The target was the pilus assembly protein PilZ from Sphingobium indicum.

Target sequence: MRHPAQFRTSTLKEPVMLVDLSSAGCRIETTGIHLAEGQRVVVRPQGFEGLCATVIWSDYGAAGLAFETPLYQPLVDHLCRLSNIAAEMTEIAA

Starting antibody Fv, with heavy chain (HC) and light chain (LC) each numbered sequentially: VH: EVQLVESGGGLVQPGGSLRLSCAASEFTFSSYYMSWVRQAPGKGLEWVSVIFTAGYSLYADSVKGRFTISRDNSKNTLYLQMNSLRAEDTGVYYCARIRGNPIDYWGQGTLVTVSS VL: DIQMTQSPSSLSASVGDRVTITCQASQDISKFLNWYQQKPGKAPKLLIFDATRLQTGVPSRFSASGSGTDFTFTISSLQPEDIATYYCHQSYKSPETFGQGTRLEIK

Computed backbone of the complex, before any changes:
Amino acid sequence: MRHPAQFRTSTLKEPVMLVDLSSAGCRIETTGIHLAEGQRVVVRPQGFEGLCATVIWSDYGAAGLAFETPLYQPLVDHLCRLSNIAAEMTEIAA
Amino acid sequence: EVQLVESGGGLVQPGGSLRLSCAASEFTFSSYYMSWVRQAPGKGLEWVSVIFTAGYSLYADSVKGRFTISRDNSKNTLYLQMNSLRAEDTGVYYCARIRGNPIDYWGQGTLVTVSS
Amino acid sequence: DIQMTQSPSSLSASVGDRVTITCQASQDISKFLNWYQQKPGKAPKLLIFDATRLQTGVPSRFSASGSGTDFTFTISSLQPEDIATYYCHQSYKSPETFGQGTRLEIK
């Protein structure tokens, strides 16, 4: 999946792309932000509320995040369905 | 121990409205997703709605546009506003806490009777 | 929508019997299947979640198995206090859905 999101720490707030989501964690594409392993962060998928996570790894263009408590699976399914609907609407309009 | 206490049920005519409340205690309410599940007399369980911690909500098709789930995290209270009630809405309404994925605690339920 | 079909709809068994209830999903729901017990006049109670995991405080005579579409719930040795209706519940996607229930009676 690819879903626009906002990423937030105590000191920064940036648009990112949520490119992988499961109940255990997610992967984001960044613009070269350095994040510390173990740092607590918030990812807010577009059209939804913030999800609290911890940084597991980070490099120049991406970060892997883990949720302390597994996400509710209907939420994961719902966000995936929203991403599919958006892609279909873009395809039709083009 | 976790406690969920529903109130606000009663007898109402078709087309009427009711507001259900669920008082939560003994846990950090603002950290949990909450749900309403109903049960018609002598029948099975039917999922009604879920609300996320900041208020994003999903609904069963049978209640969309008529029911509104909401929460007040400062008062540890979950609500269900029910409008345009129909006979098929009759049942016991359970307040439900979601932990991880399943419903891990249910309230005692409050009875809603919609009588024509 | 995902339909959940339980079998049997009701059954009667003696104390000490092994009881098996099945639940079939209309599509693959992975492990996101839960089992609840509802005693007469009471609210449901969670017994098993994630298809196989026993909730804290639930007696070990209760167990479950399955993934995907076919799920099984078992009481290894039926006790008098197990008189209830049992429901399966998919928590894979909205709308979440329950099986129609299995009413268990003691003979």
């Amino acid at each position: 999946m690819r879903h626009p999101a906002q990423f937030r720490t105590s000191t920064l707030k940036e648009p990112v792309m949520l490119v992988d989501l499961s109940s255990a964690g997610c992967r984001i594409e960044t613009t070269g932000i350095h994040l510390a392993e173990g740092q607590r962060v918030v990812v807010r998928p577009q059209g939804f509320e913030g999800l609290c996570a911890t940084v597991i790894w980070s490099d120049y263009g991406a970060a892997g995040l883990a949720f302390e408590t597994p996400l509710y699976q209907p939420l994961v399914d719902h966000l995936c369905r929203l991403s599919n609907i958006a892609a279909e609407m873009t395809e039709i309009a083009a | 121990e976790v406690q969920l206490v529903e109130s606000g049920g009663g007898l109402v005519q078709p087309g009427g409205s009711l507001r259900l409340s669920c008082a939560a205690s003994e846990f950090t309410f603002s950290s949990y997703y909450m749900s309403w599940v109903r049960q018609a007399p002598g029948k099975g369980l039917e999922w009604v709605s879920v609300i996320f911690t900041a208020g994003y909500s999903l609904y069963a098709d049978s209640v969309k546009g008529r029911f509104t789930i909401s929460r007040d995290n400062s008062k540890n209270t979950l609500y269900l506003q029910m409008n345009s009630l129909r006979a098929e809405d009759t049942g016991v309404y359970y307040c439900a806490r979601i932990r991880g994925n399943p419903i891990d605690y249910w309230g005692q339920g409050t009875l809603v009777t919609v009588s024509s | 929508d995902i339909q959940m079909t339980q079998s049997p709809s009701s059954l009667s068994a003696s104390v000490g019997d092994r009881v098996t209830i099945t639940c079939q999903a209309s599509q693959d729901i992975s492990k996101f299947l839960n089992w609840y017990q509802q005693k007469p006049g009471k609210a449901p109670k969670l017994l098993i979640f994630d298809a196989t995991r026993l909730q804290t405080g639930v007696p070990s005579r209760f167990s479950a198995s399955g993934s995907g579409t076919d799920f099984t719930f078992t009481i290894s040795s039926l006790q008098p206090e197990d008189i209830a209706t049992y429901y399966c519940h998919q928590s894979y996607k909205s709308p979440e859905t329950f099986g129609q229930g299995t009413r268990l009676e003691i003979k």

All the structures and effects on binding described here came from a prediction model, not from laboratory measurements.

With HC N101S/LC F32M, the antibody was predicted to bind the target far worse. HC N101, in CDR-H3, had hydrogen-bonded to the backbone of the target's Q73, while LC F32, in CDR-L1, rested against the same residue. The variant could not be placed reliably on the target. Shortening the asparagine and removing the ring may have loosened the hold on Q73 from both sides.

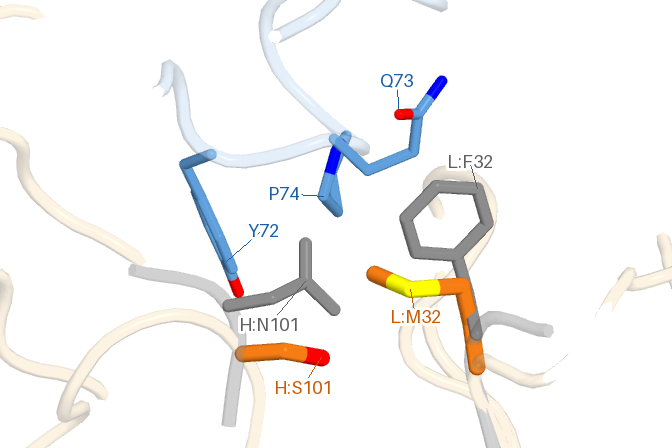
HC N101S/LC F32M near target Y72, Q73 and P74, with old side chains in gray, new ones in orange and target residues in blue. In every panel, a dashed line is a polar contact in that particular model; a bond that most other predictions lack is treated as absent in the text.

Under LC Y92T, predicted affinity held about steady. The CDR-L3 tyrosine had leaned on the target's Q73, whereas the smaller threonine only grazed Q73, P74 and D77. The ring seemed dispensable, but with no gain from replacing it, the starting design remained the parent sequence.

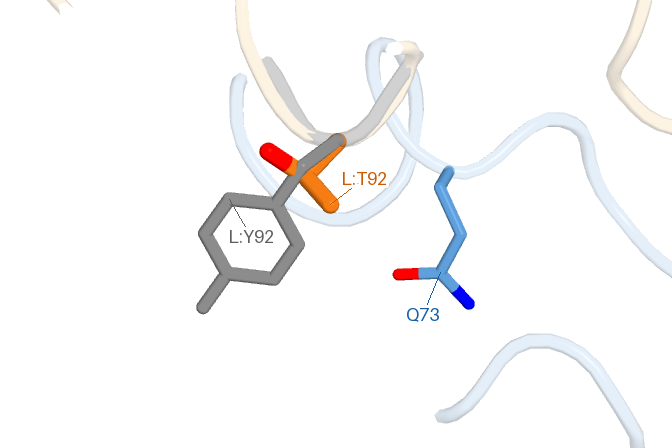
LC Y92T beside target Q73.

Following HC N101I/LC S94D, modeled binding was reduced, and the complex had no dependable arrangement. Isoleucine lacks the amide with which HC N101 had bonded to the target's Q73 backbone. LC S94 had used its own backbone to bond to the target's R81, and although aspartate might suit an arginine, it also brought negative charge toward the target's D77. Either substitution could have been responsible.

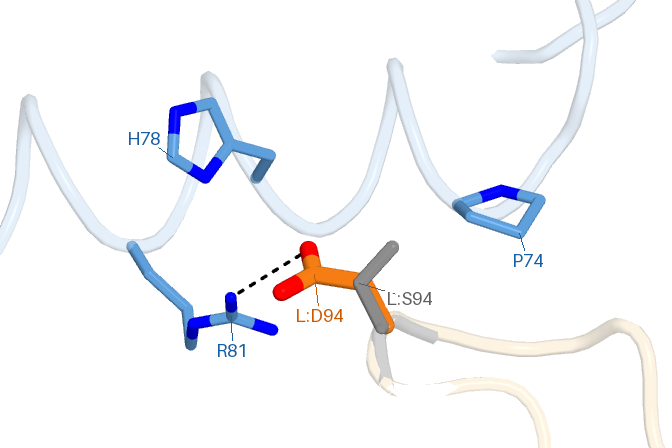
LC S94D with target P74, H78 and R81.

Modeled next was HC S57A/LC K93R, which appeared to enhance binding. HC position 57 had no lasting contact with the target before or after. LC K93 had lain against the target's D77, and arginine kept that contact while adding a salt bridge. This was the likelier source of the gain, even though it put positive charge near the target's R81 and LC E96 stopped packing against the target's Y72. Both substitutions entered the parent sequence.

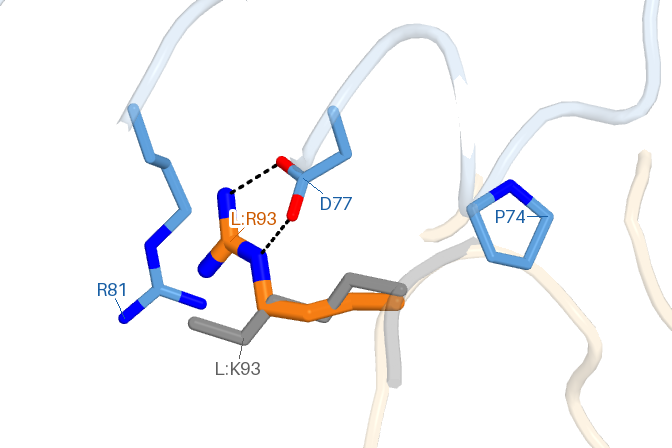
LC K93R with target P74, D77 and R81.

When HC F52H was made, the antibody was expected to bind worse. This CDR-H2 phenylalanine had nestled among the target's F48, Y72 and L75, and histidine kept only the contact with L75. A smaller, more polar ring was probably a poor match for such a hydrophobic patch.

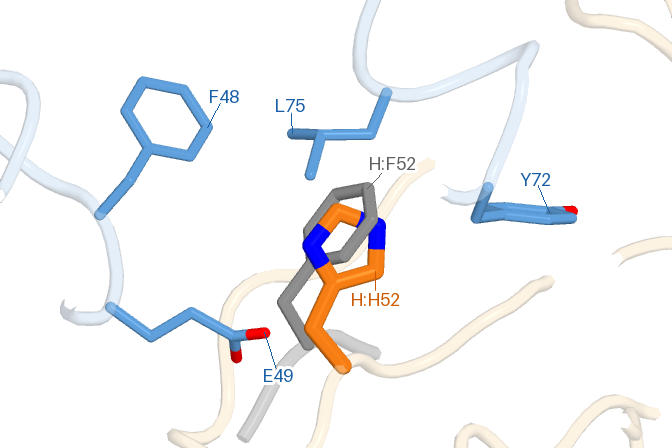
HC F52H among target F48, E49, Y72 and L75.

Under LC S91A/S94N, computed affinity stayed much the same. LC position 91 skimmed the target's Q73 and P74 with either side chain. LC S94, by now only brushing P74 and R81, became an asparagine that hydrogen-bonded to the target's Y72. LC E96 also regained its packing against Y72, and HC T53 its backbone bond to the target's E49. These additions brought no clear benefit, and the variant was set aside.

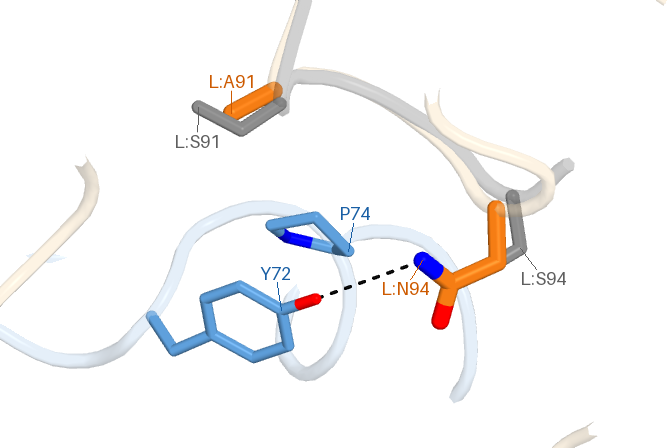
LC S91A/S94N near target Y72 and P74.

Following HC F52I/L58M, predicted binding was essentially unaltered, so the parent sequence stood. Isoleucine at HC 52 still met the target's Y72 but gave up F48 and L75. Methionine at HC 58 preserved leucine's contact with the target's H78 and also reached P74. Isoleucine may have been tolerated because it was hydrophobic, or methionine may have made up for a loss.

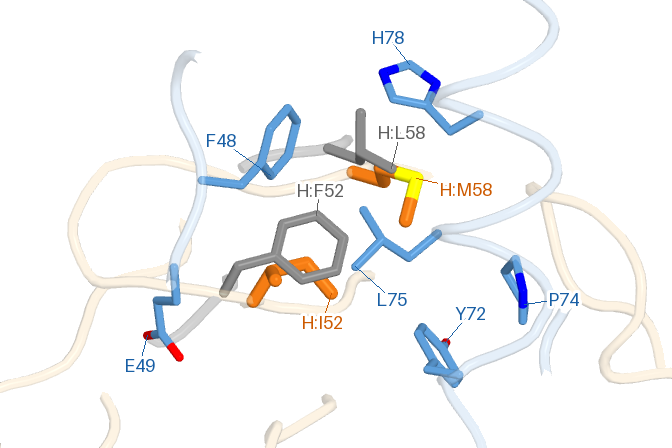
HC F52I/L58M with target F48, E49, Y72, P74, L75 and H78.

The next variant, HC N101Y/LC E96V, appeared in the model to impair binding severely, leaving no trustworthy placement. A bulky ring replaced the asparagine that had bonded to the target's Q73 backbone. Valine, meanwhile, could not reproduce the hydrogen bond from LC E96, which sat against the target's P74, to the target's Y72. Neighboring polar anchors had therefore been removed together.

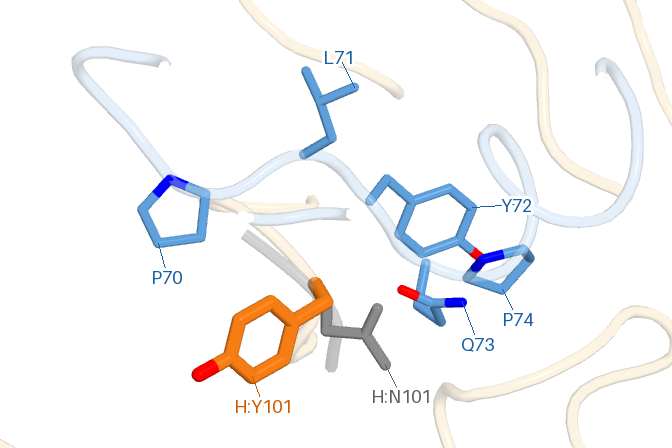
HC N101Y beside target P70, L71, Y72, Q73 and P74.

With HC L58N/LC E96M, the antibody was predicted to bind far worse, and its position on the target was again uncertain. Asparagine put a polar group where HC L58 had covered the target's H78. Methionine offered roughly the reach of LC E96 without the carboxylate that bonded to the target's Y72. Either mismatch could plausibly have caused the loss.

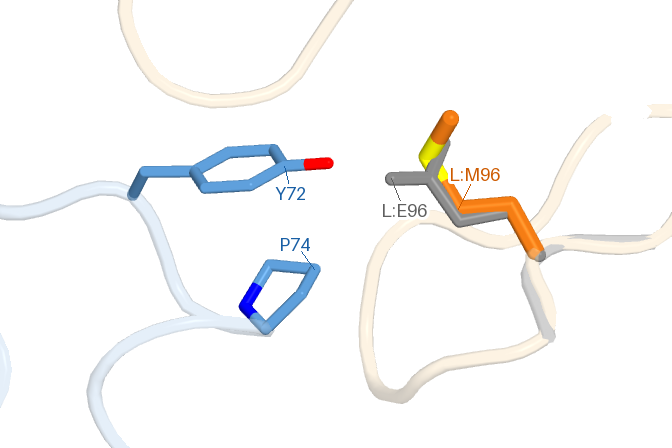
LC E96M near target Y72 and P74, with the variant overlaid on the parent's pose.

Under HC I98G/LC R93A, expected affinity went down sharply, and no convincing complex emerged. Glycine removed the CDR-H3 side chain that had pressed against the target's Y72 and may have made the loop more flexible. Alanine removed the salt bridge from LC R93 to the target's D77. The cost of each could not be separated.

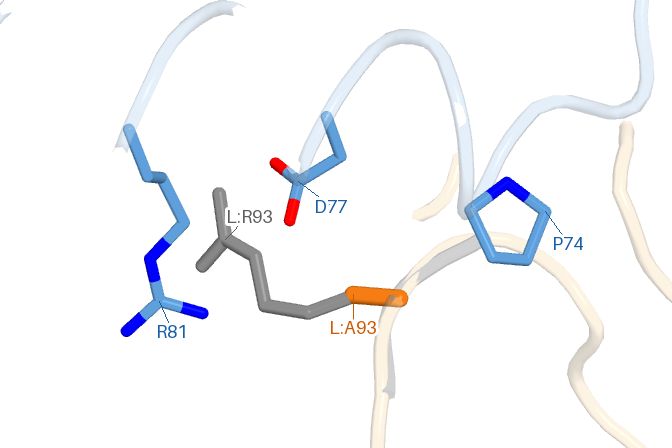
LC R93A near target P74, D77 and R81, with the variant overlaid on the parent's pose.

Following LC F32Y/S94A, modeled binding was enhanced. Tyrosine kept the ring against the target's Q73 and added hydrogen bonds to Q73 and the target's S23. Alanine at LC 94 only brushed P74 and R81, as serine had, while HC T53 recovered its backbone bond to the target's E49. The new hydroxyl was the most plausible contributor, since it added polar contacts without sacrificing packing. The pair was carried into the parent sequence.

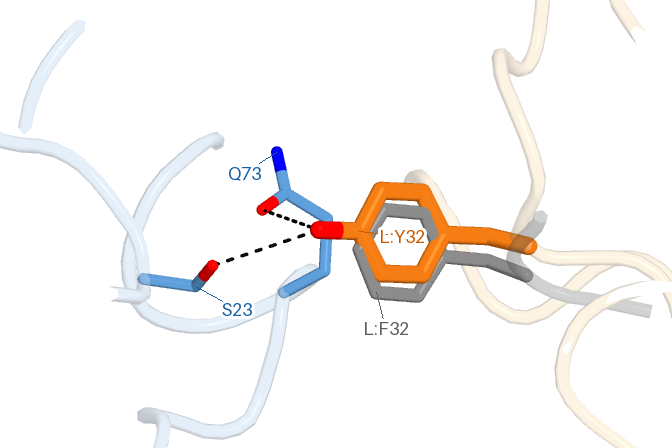
LC F32Y with target S23 and Q73.

Next came HC T53L, which the model suggested would enhance binding. Threonine, in CDR-H2, had hydrogen-bonded to the target's E49 through both side chain and backbone, whereas leucine simply lay against it. Neighboring HC A54 gained contact with the target's F48, and LC E96 lost its packing against P74. Exposed hydrogen bonds compete with water, so a closer nonpolar fit may have been worth more here. This variant became the parent sequence.

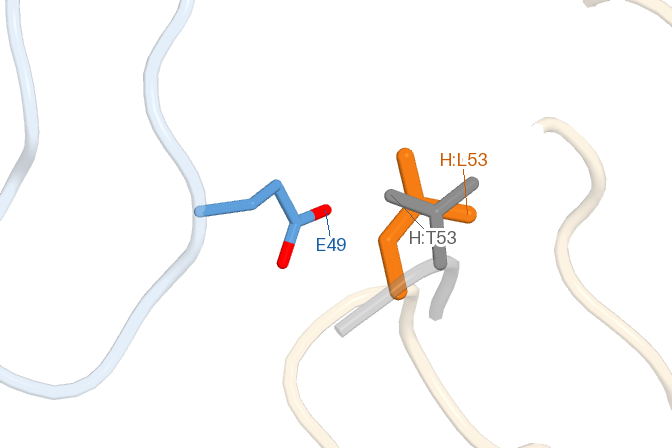
HC T53L beside target E49.

When HC L58T/LC S91A was made, the antibody was expected to bind far worse. The shorter threonine no longer stayed in touch with the target's H78. LC position 91 still only skimmed Q73 and P74, and HC L53 gained a backbone bond to the target's E49. Because LC S91A had appeared in a neutral variant earlier, the loss of leucine was the stronger suspect.

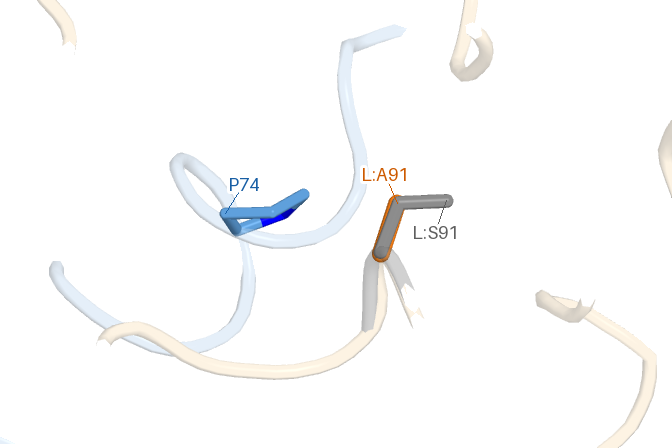
LC S91A near target P74.

Under HC L58T/LC R53K, predicted affinity went down. Threonine again fell short of the target's H78, and HC L53 again picked up the backbone bond to E49. LC position 53, in CDR-L2, made no sustained contact as either arginine or lysine, which pointed once more to HC 58.

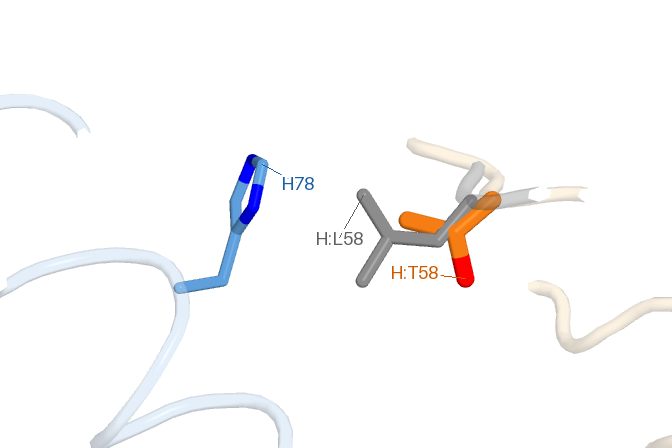
HC L58T beside target H78.

Following HC L58T/LC Y92N, computed binding was reduced. Asparagine at LC 92 exchanged the ring's packing for a hydrogen bond to the target's Q73, but the contact between HC 58 and the target's H78 was still missing. The shared decline suggested that HC 58 needed a longer nonpolar side chain, although the contacts did not explain why the penalty varied among the L58T variants.

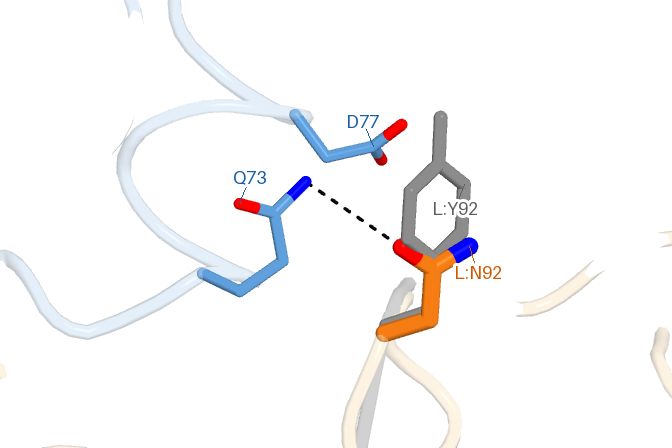
LC Y92N with target Q73 and D77.

The variant modeled next, HC L53F/G100A, appeared to impair binding greatly. Phenylalanine stayed against the target's E49 and added a backbone bond to it. HC G100 had grazed the target's Y72, and alanine grazed P70 and L71 as well. LC E96 regained P74, while HC A54 lost F48. These shifts hardly explained so large a drop, though the ring may have been too bulky or CDR-H3 may have needed glycine's flexibility.

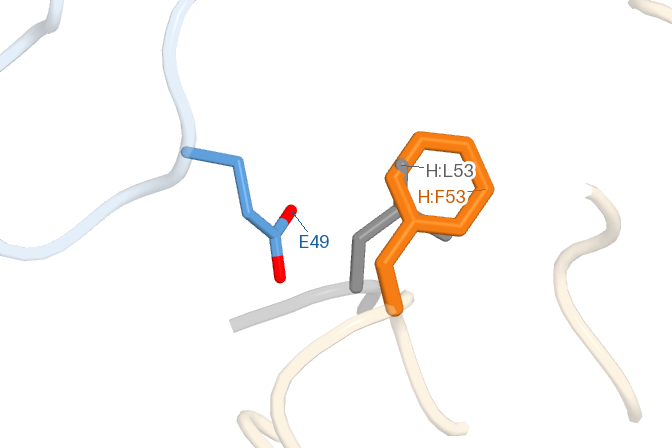
HC L53F beside target E49.

With HC F52K/I98Y, the antibody was predicted to bind far worse and could not be positioned with any certainty. Lysine brought a charge to the site where HC F52 had met the target's F48, Y72 and L75. Tyrosine put a larger group where HC I98 had fitted against Y72. Burying the charge, crowding Y72, or both may have disrupted this hydrophobic cluster.

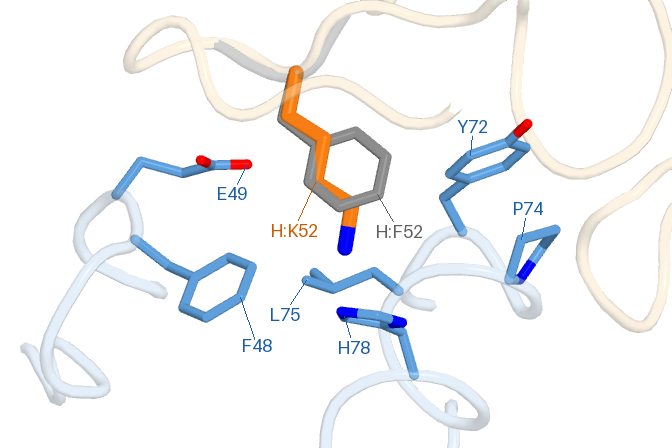
HC F52K among target F48, E49, Y72, P74, L75 and H78, with the variant overlaid on the parent's pose.

Under HC L58M/LC R93F, modeled affinity went down steeply. Methionine maintained contact with the target's H78, and phenylalanine still touched the target's D77, but the salt bridge was gone. HC A54 also lost contact with the target's F48. Since HC L58M had been part of a neutral variant, replacing the arginine was the likelier cause.

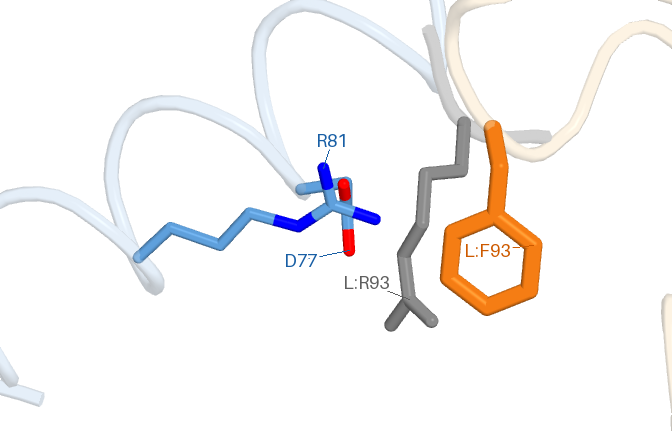
LC R93F with target D77 and R81.

The best design overall combined HC T53L/S57A with LC F32Y/K93R/S94A. It was predicted to bind far better than the starting antibody, and its interface was modeled with confidence.

Final design: VH: EVQLVESGGGLVQPGGSLRLSCAASEFTFSSYYMSWVRQAPGKGLEWVSVIFLAGYALYADSVKGRFTISRDNSKNTLYLQMNSLRAEDTGVYYCARIRGNPIDYWGQGTLVTVSS VL: DIQMTQSPSSLSASVGDRVTITCQASQDISKYLNWYQQKPGKAPKLLIFDATRLQTGVPSRFSASGSGTDFTFTISSLQPEDIATYYCHQSYRAPETFGQGTRLEIK

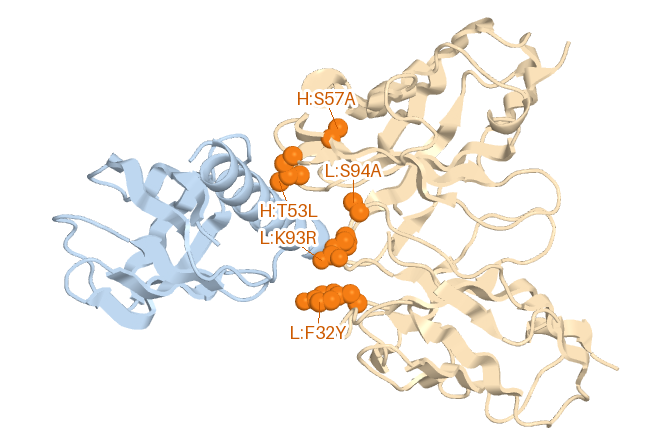
The final complex, with the target in pale blue, the antibody in pale orange and side chains that differ from the start as orange spheres.

Taken together, the predictions favored a hydrophobic cradle for the target's Y72, formed by HC Y33, V50, F52 and I98, with LC E96 supplying a hydrogen bond. HC 52 suited a nonpolar side chain, with phenylalanine also reaching the target's F48 and L75. Beside the target's E49, leucine was preferred to threonine at HC 53, while HC Y33 and the A54 backbone provided hydrogen bonds. The target's H78 was best served by HC Y56 and a long nonpolar residue at HC 58.

Along the rest of that target helix, the predictions favored asparagine at HC 101 for the Q73 backbone, tyrosine at LC 32 for Q73 and nearby S23, and arginine at LC 93 for D77. LC 92 and 94 seemed more forgiving. The models argued against polar or charged residues at HC 52 and short polar ones at HC 58. They also discouraged replacing HC I98, HC N101, LC R93 or LC E96, and adding bulk at HC 53 and 100, although that evidence came only from paired substitutions.